# Shaping a minibinder against a MarR family regulator

The target is a bacterial transcriptional regulator of the MarR family, a group of DNA-binding proteins that control gene expression. Its site is mostly helical, with hydrophobic side chains running between charged ones. The binder has 90 residues in three helices.

Target sequence: MAQVVRANYNRMQVHLGKLGLYPGQPPILFMLWEQDGRTQTELCERLELKPATITVMLRRMEKAGLIKRKTDENDLRVSRVYLTEQGRQIRSKVEEAVRALDDECFDGFIEEEKVLLRRFLIHIRNNLIKS

Starting binder: PPKTEEEKEIERSFNLWAFYFAMLAAKLAKKAKKKGDADADAVARVTFIGLLDARLEFKLSKNPSERKSAFFSFLRFLSLFEERRRRRRR

Predicted structure:
Amino acid sequence: MAQVVRANYNRMQVHLGKLGLYPGQPPILFMLWEQDGRTQTELCERLELKPATITVMLRRMEKAGLIKRKTDENDLRVSRVYLTEQGRQIRSKVEEAVRALDDECFDGFIEEEKVLLRRFLIHIRNNLIKS
Amino acid sequence: PPKTEEEKEIERSFNLWAFYFAMLAAKLAKKAKKKGDADADAVARVTFIGLLDARLEFKLSKNPSERKSAFFSFLRFLSLFEERRRRRRR
């Protein structure tokens, strides 16, 4: 299982890398697609990142043209993060990458095998929760 | 076969939420391995199993009603996972 988790993550990064995205950027984009204009502090807290880490990530994303940062109009100590048009539009490309990864993951499976796999996963999960 | 706007929205939402939690599970697994935290590693693995189950349920759904049901079951799973994460942080 640990190897499957790692392989899935690595393949996901290959697909996202074709879009010019670095590890850690997609969760930030997801939060902004859900609600634009989130504060840098909110992103830091929700993603459990160190302040130095998120600063570097946001600077890289801004340089790539995905976001822009602005000081809050009501509190000059607050930095808010906004999507650019490019940052909004890349959502569909990320969705395509997720579908492509899903297709890779289940390539060569027939319907009966997917049903059995799901049944086995449910059985494993139920055994782990029980005990 | 043509999809309604609601069906397209459900599929998009499912894909994005599954993507978000896959990234989160992988991040938790990496952090747990670095710190030697076996409990956090187990949580990450169980989360990934649940994500695979939800993806398969969604893919195997025969009609829009079943896909919508699978999506809401998936959201319930994510809500329980988020509560368990919050409790661990106190």

Every structure and outcome here is computed, and none comes from a binding experiment. Each design makes substitutions in the best binder so far, called the template, and is compared with it.

## 1. What do K27F, L56E and E57D do?

Binder K27 grazes target L49, L56 rests against target F106, K114, L117 and R118, and E57 forms a salt bridge with target R118. Predicted binding is reduced, and the complex cannot be modelled reliably. A charge in place of the well-packed leucine is a plausible cause, though the substitutions are not separated. The starting binder remains the template.

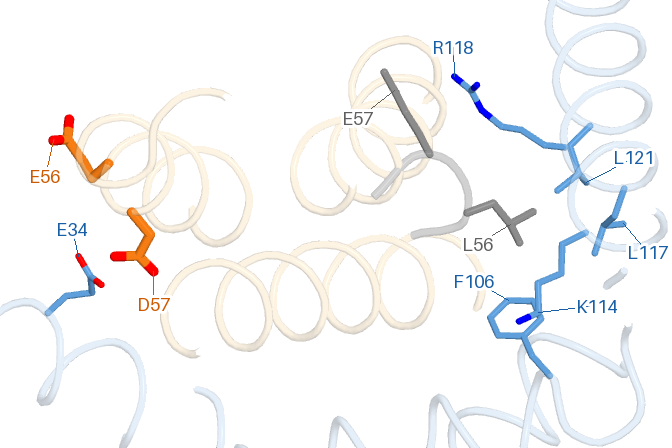
L56E and E57D overlaid on the template's pose near target F106, K114, L117 and R118, with old side chains gray, new ones orange and target residues blue. In every panel, a dashed line is a polar contact in that particular model; the text counts only contacts that most of the models share.

## 2. How does D53E compare?

Binder D53 pairs with target R118 and R125 and touches I122. With the longer acid, predicted affinity increases, and D53E enters the template. The glutamate keeps target R125 and I122 but loses the bridge to R118, so the contacts alone do not explain the gain. Glutamate's greater preference for helices may contribute.

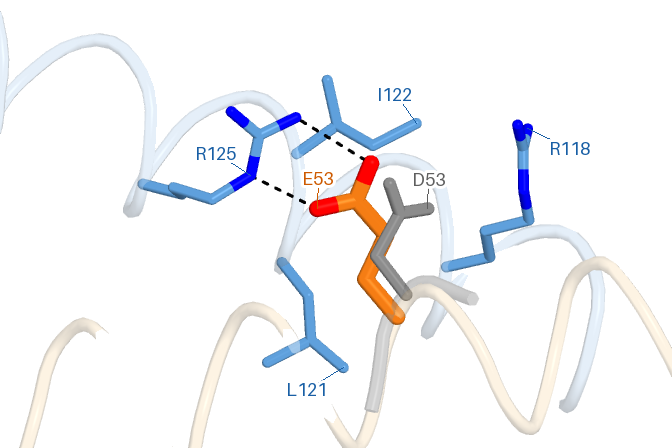
D53E beside target R118, I122 and R125.

## 3. What happens with W17E and R55Q?

Binder W17 brushes target E34, while R55 forms a salt bridge with target D102. Predicted binding is essentially unchanged, and the template stays. The new E17 has no lasting contact, and Q55 only grazes target D102. That bridge seems dispensable here, perhaps because binder K59 also pairs with the same acid.

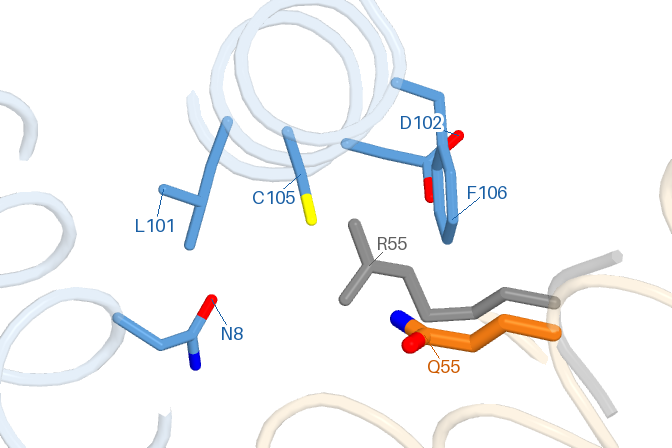
R55Q near target D102 and F106.

## 4. Where do L60F and R85L lead?

Binder L60 lies against target K114, V115 and R118, and R85 pairs with target E48. Computed binding goes down sharply, leaving no trustworthy pose, and neither substitution is kept. The ring may be too bulky at position 60, or target E48 may miss its polar partner.

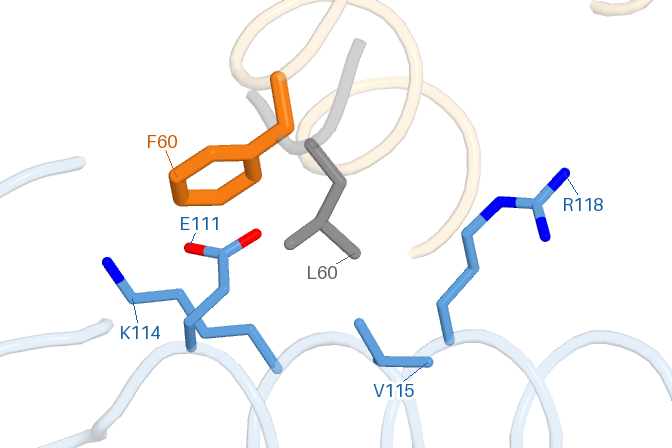
L60F near target K114, V115 and R118.

## 5. How does the binder respond to A26E and R55Y?

Binder A26 sits against target Y9, and R55 pairs with target D102. Predicted affinity decreases greatly, with no dependable placement of the binder, so the template stands. Since design 3 tolerates losing the arginine, crowding by the tyrosine or a charge pressed against target Y9 seems a likelier cause than the missing bridge.

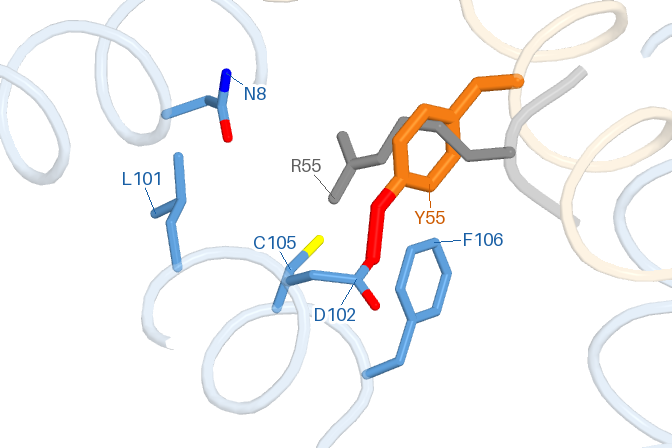
R55Y near target D102 and F106.

## 6. What does A29L change?

Binder A29 makes no consistent contact with the target. Predicted binding is improved, and A29L is carried forward. The leucine reaches target A2 and V5, probably covering a hydrophobic patch that alanine is too short to meet. Elsewhere, binder K27 gains a hydrogen bond to the backbone of target L47, and binder V46 meets target I129.

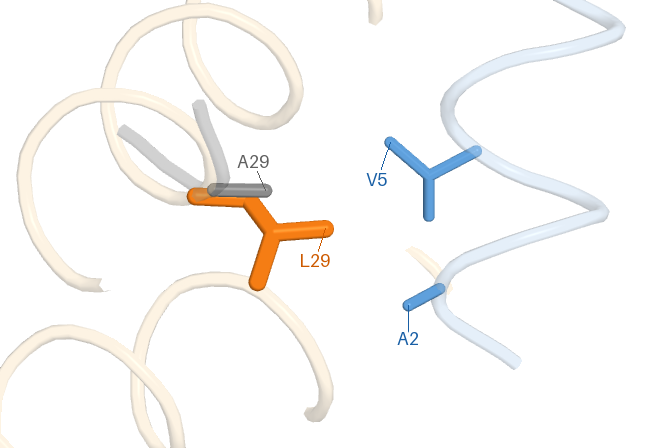
A29L beside target A2 and V5.

## 7. What follows from the charge reversals K33E and E57R?

Binder K33 lightly touches target A2, and E57 forms a salt bridge with target R118. Computed binding goes up, and both join the template. Binder E33 now pairs with target R6, which faced a like charge in the starting complex. Binder R57 lies against target R118 despite their shared charge, while binder E53 regains its bridge to that arginine. The new pairings may outweigh the repulsion, but neither substitution can be credited alone.

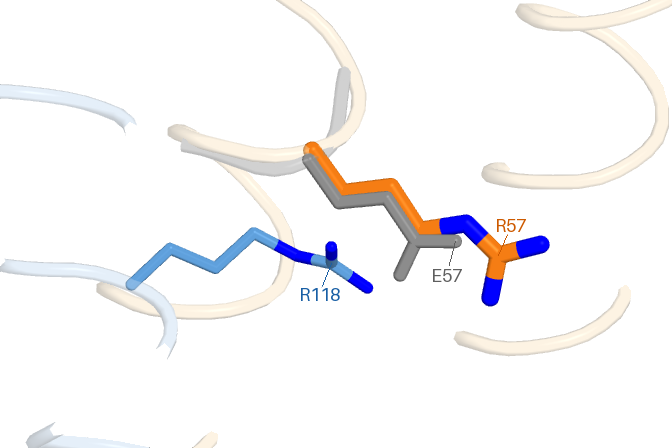
E57R beside target R118.

## 8. How do L29E, R55K and L56K play out?

Binder L29 covers target A2 and V5, R55 meets target D102 and F106, and L56 nestles among target F106, K114, L117 and R118. Predicted binding is severely reduced and the pose becomes uncertain, so the template is retained. Turning two packed leucines into charged residues probably costs more than exchanging one base for another.

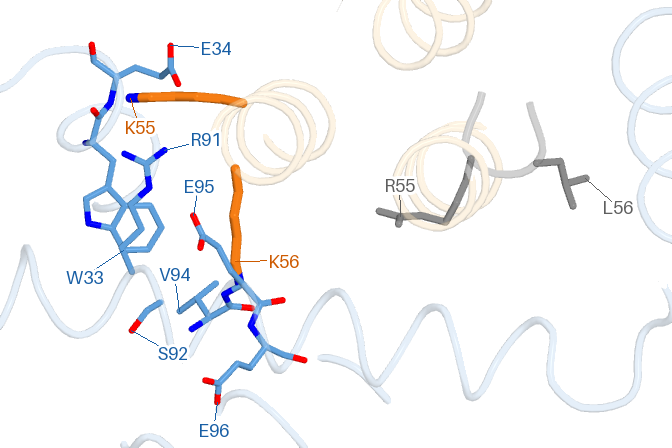
L56K and R55K overlaid on the template's pose, with target W33, E34, R91 and E95 among the residues drawn.

## 9. What comes of F19L, F48K and L60S?

Binder F19 contacts target M12, L16, P26 and V98. Binder F48 covers target M1, V4, V5 and N8, and L60 touches target K114 and V115. Predicted affinity decreases steeply, no convincing complex emerges, and all three are dropped. Together they likely strip hydrophobic contact from separate parts of the site.

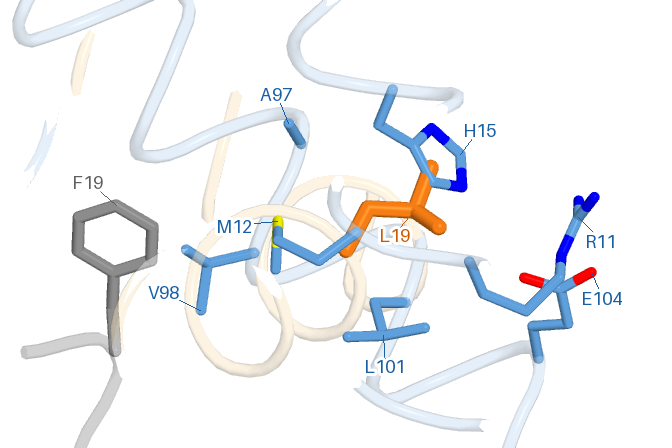
F19L overlaid on the template's pose near target M12, V98 and L101.

## 10. What is the effect of F19M, R45L and R55F?

Binder F19 sits among target M12, L16, P26 and V98, R45 touches target M1, and R55 meets target D102 and F106. Computed binding goes down, leaving the template in place. The methionine trades target L16 for V94, the leucine adds target A2, and the phenylalanine keeps both neighbors without the salt bridge. A nonpolar ring against an acid may be unfavorable, but the contacts single out no cause.

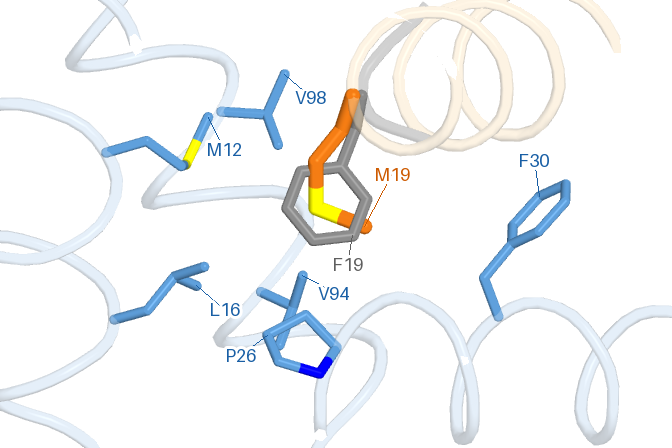
F19M among target M12, L16, P26, V94 and V98.

## 11. What do F19H, F48E and R55K bring?

Binder F19 and F48 cover the patches around target M12 and V5, respectively, and R55 pairs with target D102. Predicted binding is greatly reduced, the binder shifts, and the template is kept. Binder H19 retains only target M12 and V98, and binder E48 only target V5. The lysine preserves the salt bridge, which points toward polar groups on the hydrophobic patches as the problem.

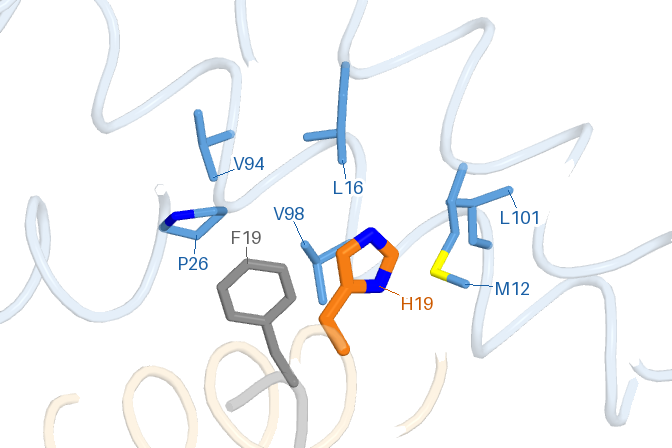
F19H near target M12, L16, P26 and V98.

## 12. How do N15K and R85Y compare?

Binder N15 rests on target V98, and R85 forms a salt bridge with target E48. Predicted affinity decreases, so the pair is set aside. The lysine only skims target V98 and R99. The tyrosine touches target E48 without a bridge, and binder R89 loses its packing there. Looser contact at either spot could be responsible.

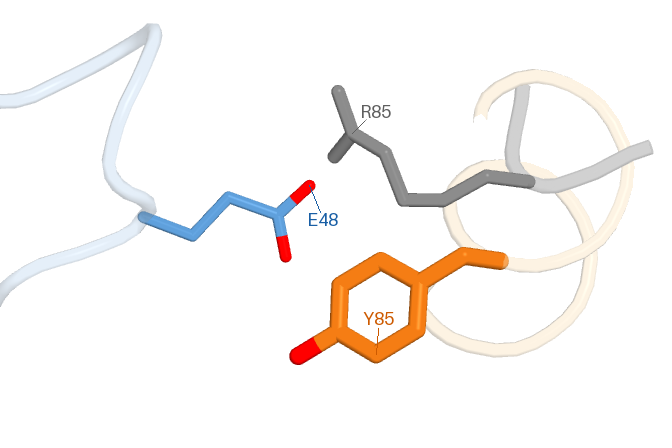
R85Y beside target E48.

## 13. What happens when F19M, P64A and R85Y are combined?

Binder F19 contacts target M12, L16, P26 and V98, P64 has no regular target contact, and R85 pairs with target E48. Predicted binding is improved, and all three enter the template. The methionine again trades target L16 for V94, and A64 stays off the interface. This time Y85 hydrogen-bonds to target E48, and binder N15 gains a hydrogen bond to target E95. F19M and R85Y each appeared in a losing design, so their value may depend on their companions, and none of the three is tested alone.

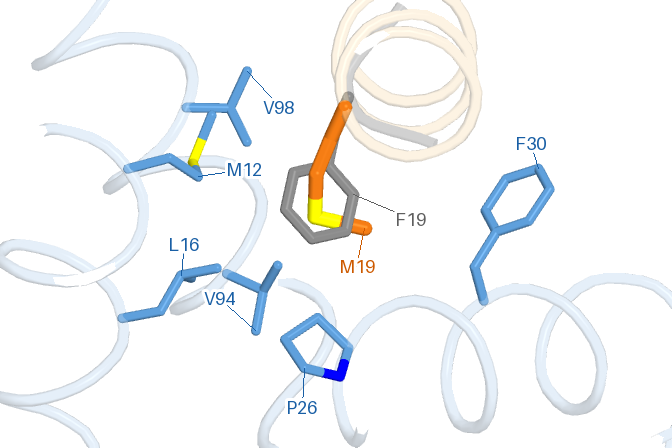
F19M with target M12, P26, F30, V94 and V98.

## 14. What do N15K, Y20W and M23W do?

Binder N15 hydrogen-bonds to target E95 and touches V98. Binder Y20 lies on target P27, F30 and M31, and M23 on target Y9, M12, P26 and P27. Computed binding holds about level, and the template stays. Binder W20 adds target R46 and L47, W23 trades target M12 and P26 for L47, and K15 loses the hydrogen bond. Gains and losses may cancel.

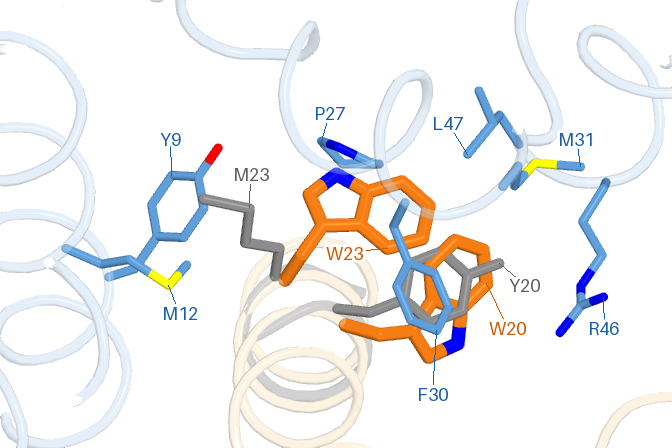
Y20W and M23W near target Y9, P27, F30 and L47.

## 15. How does R12Q fare?

Binder R12 lies against target E95. Predicted affinity is about the same, and the template keeps its arginine. Glutamine maintains the contact and adds a hydrogen bond to target R91, suggesting that this position does not need a positive charge.

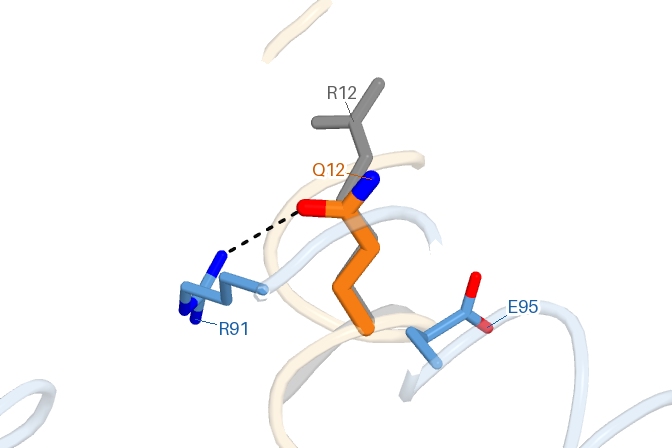
R12Q beside target R91 and E95.

## 16. Where do R45I, L56Y and Y85R lead?

Binder R45 touches target M1, L56 fits among target F106, K114, L117 and R118, and Y85 hydrogen-bonds to target E48. Computed binding goes down a long way, with no credible pose, and the template is unaltered. Arginine at position 85 served in earlier templates, so the other two substitutions are the stronger suspects.

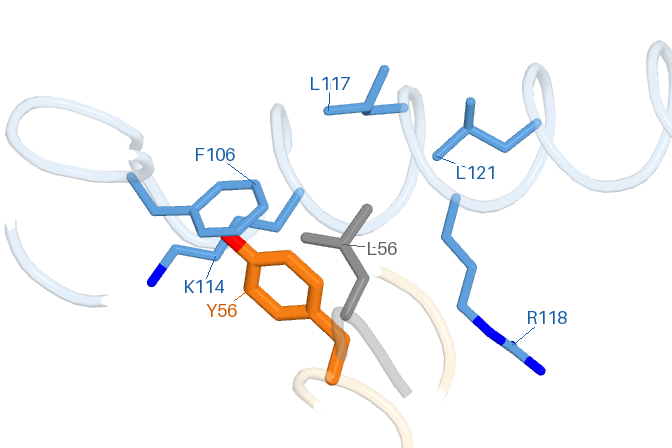
L56Y overlaid on the template's pose near target F106, K114, L117 and R118.

## 17. What does A22K change?

Binder A22 just reaches target N8. Predicted binding is reduced, and the alanine stays. The lysine packs against target N8 and M12, but binder M19 loses target V94, R55 loses target F106, and E11 loses its bridge to target R99. The longer chain may be nudging its neighbors away.

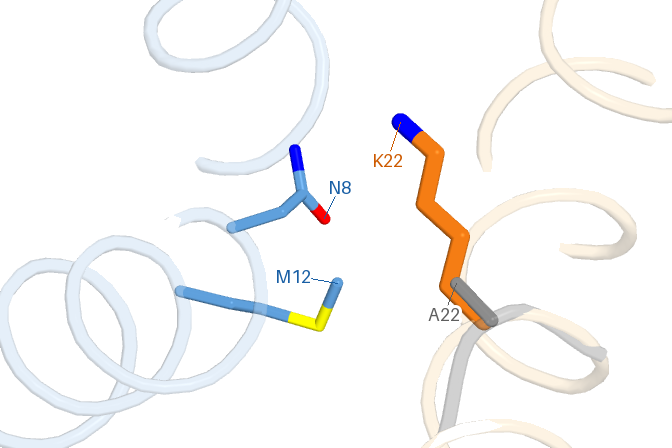
A22K beside target N8 and M12.

## 18. What does L56Y do by itself?

Binder L56 contacts target F106, K114, L117 and R118. Predicted affinity decreases sharply, and the template keeps leucine. The tyrosine trades target K114 for L121, while binder K59 loses its packing on target D102. The larger side chain and its hydroxyl probably suit this pocket poorly, which could also account for much of the loss in design 16.

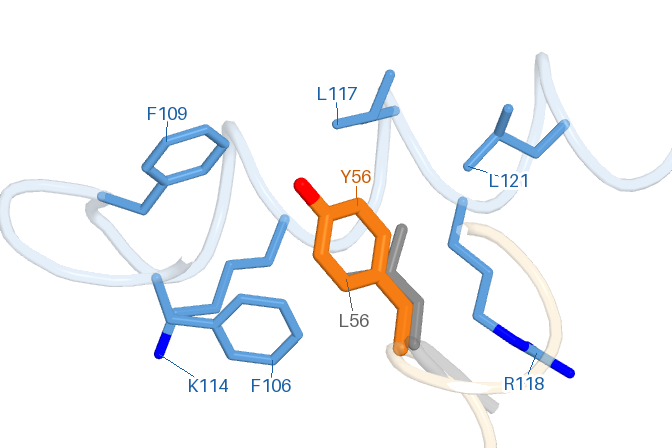
L56Y among target F106, K114, L117, R118 and L121.

## What does this target want from a binder?

The best binder overall is design 13, carrying F19M, A29L, K33E, D53E, E57R, P64A and R85Y. Its interface is modelled with confidence, and its predicted binding is greatly improved over the start.

Final binder: PPKTEEEKEIERSFNLWAMYFAMLAAKLLKKAEKKGDADADAVARVTFIGLLEARLRFKLSKNASERKSAFFSFLRFLSLFEERYRRRRR

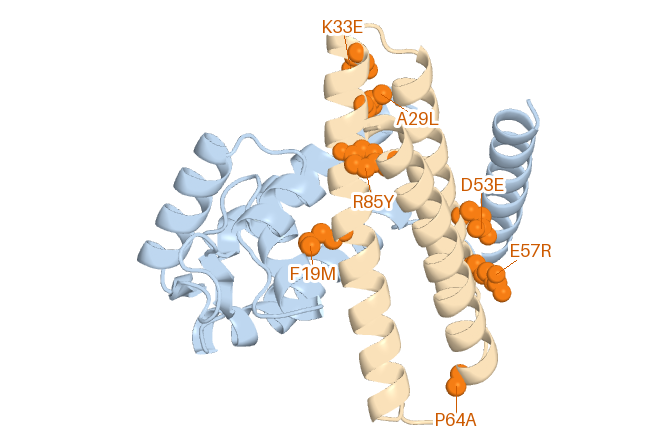
The final complex, with the target pale blue, the binder pale orange and side chains that differ from the start as orange spheres.

The predictions favor hydrophobic side chains of suitable size. On the binder's first helix, methionine or phenylalanine at 19 meets target M12, P26 and V98, binder L16, Y20 and M23 cover the surface around target P27 and F30, and leucine at 29 reaches target A2 and V5. On the second, binder F48 covers target V4 and V5, I49 meets target L121, L56 fits against target F106 and L117, and L60 rests on target V115.

Around this core, they favor glutamate at binder position 53 for target R118 and R125. The best design also offers glutamate at 33 to target R6 and a hydrogen-bond donor at 85 to target E48, though both arrive with other changes. Glutamine is tolerated at binder positions 12 and 55.

The clearest things to avoid are tyrosine at binder position 56 and lysine at 22. On evidence from combined substitutions, the predictions also disfavor charges at 26, 29, 48 and 56, aromatic rings at 55, and replacing L60 with serine or phenylalanine.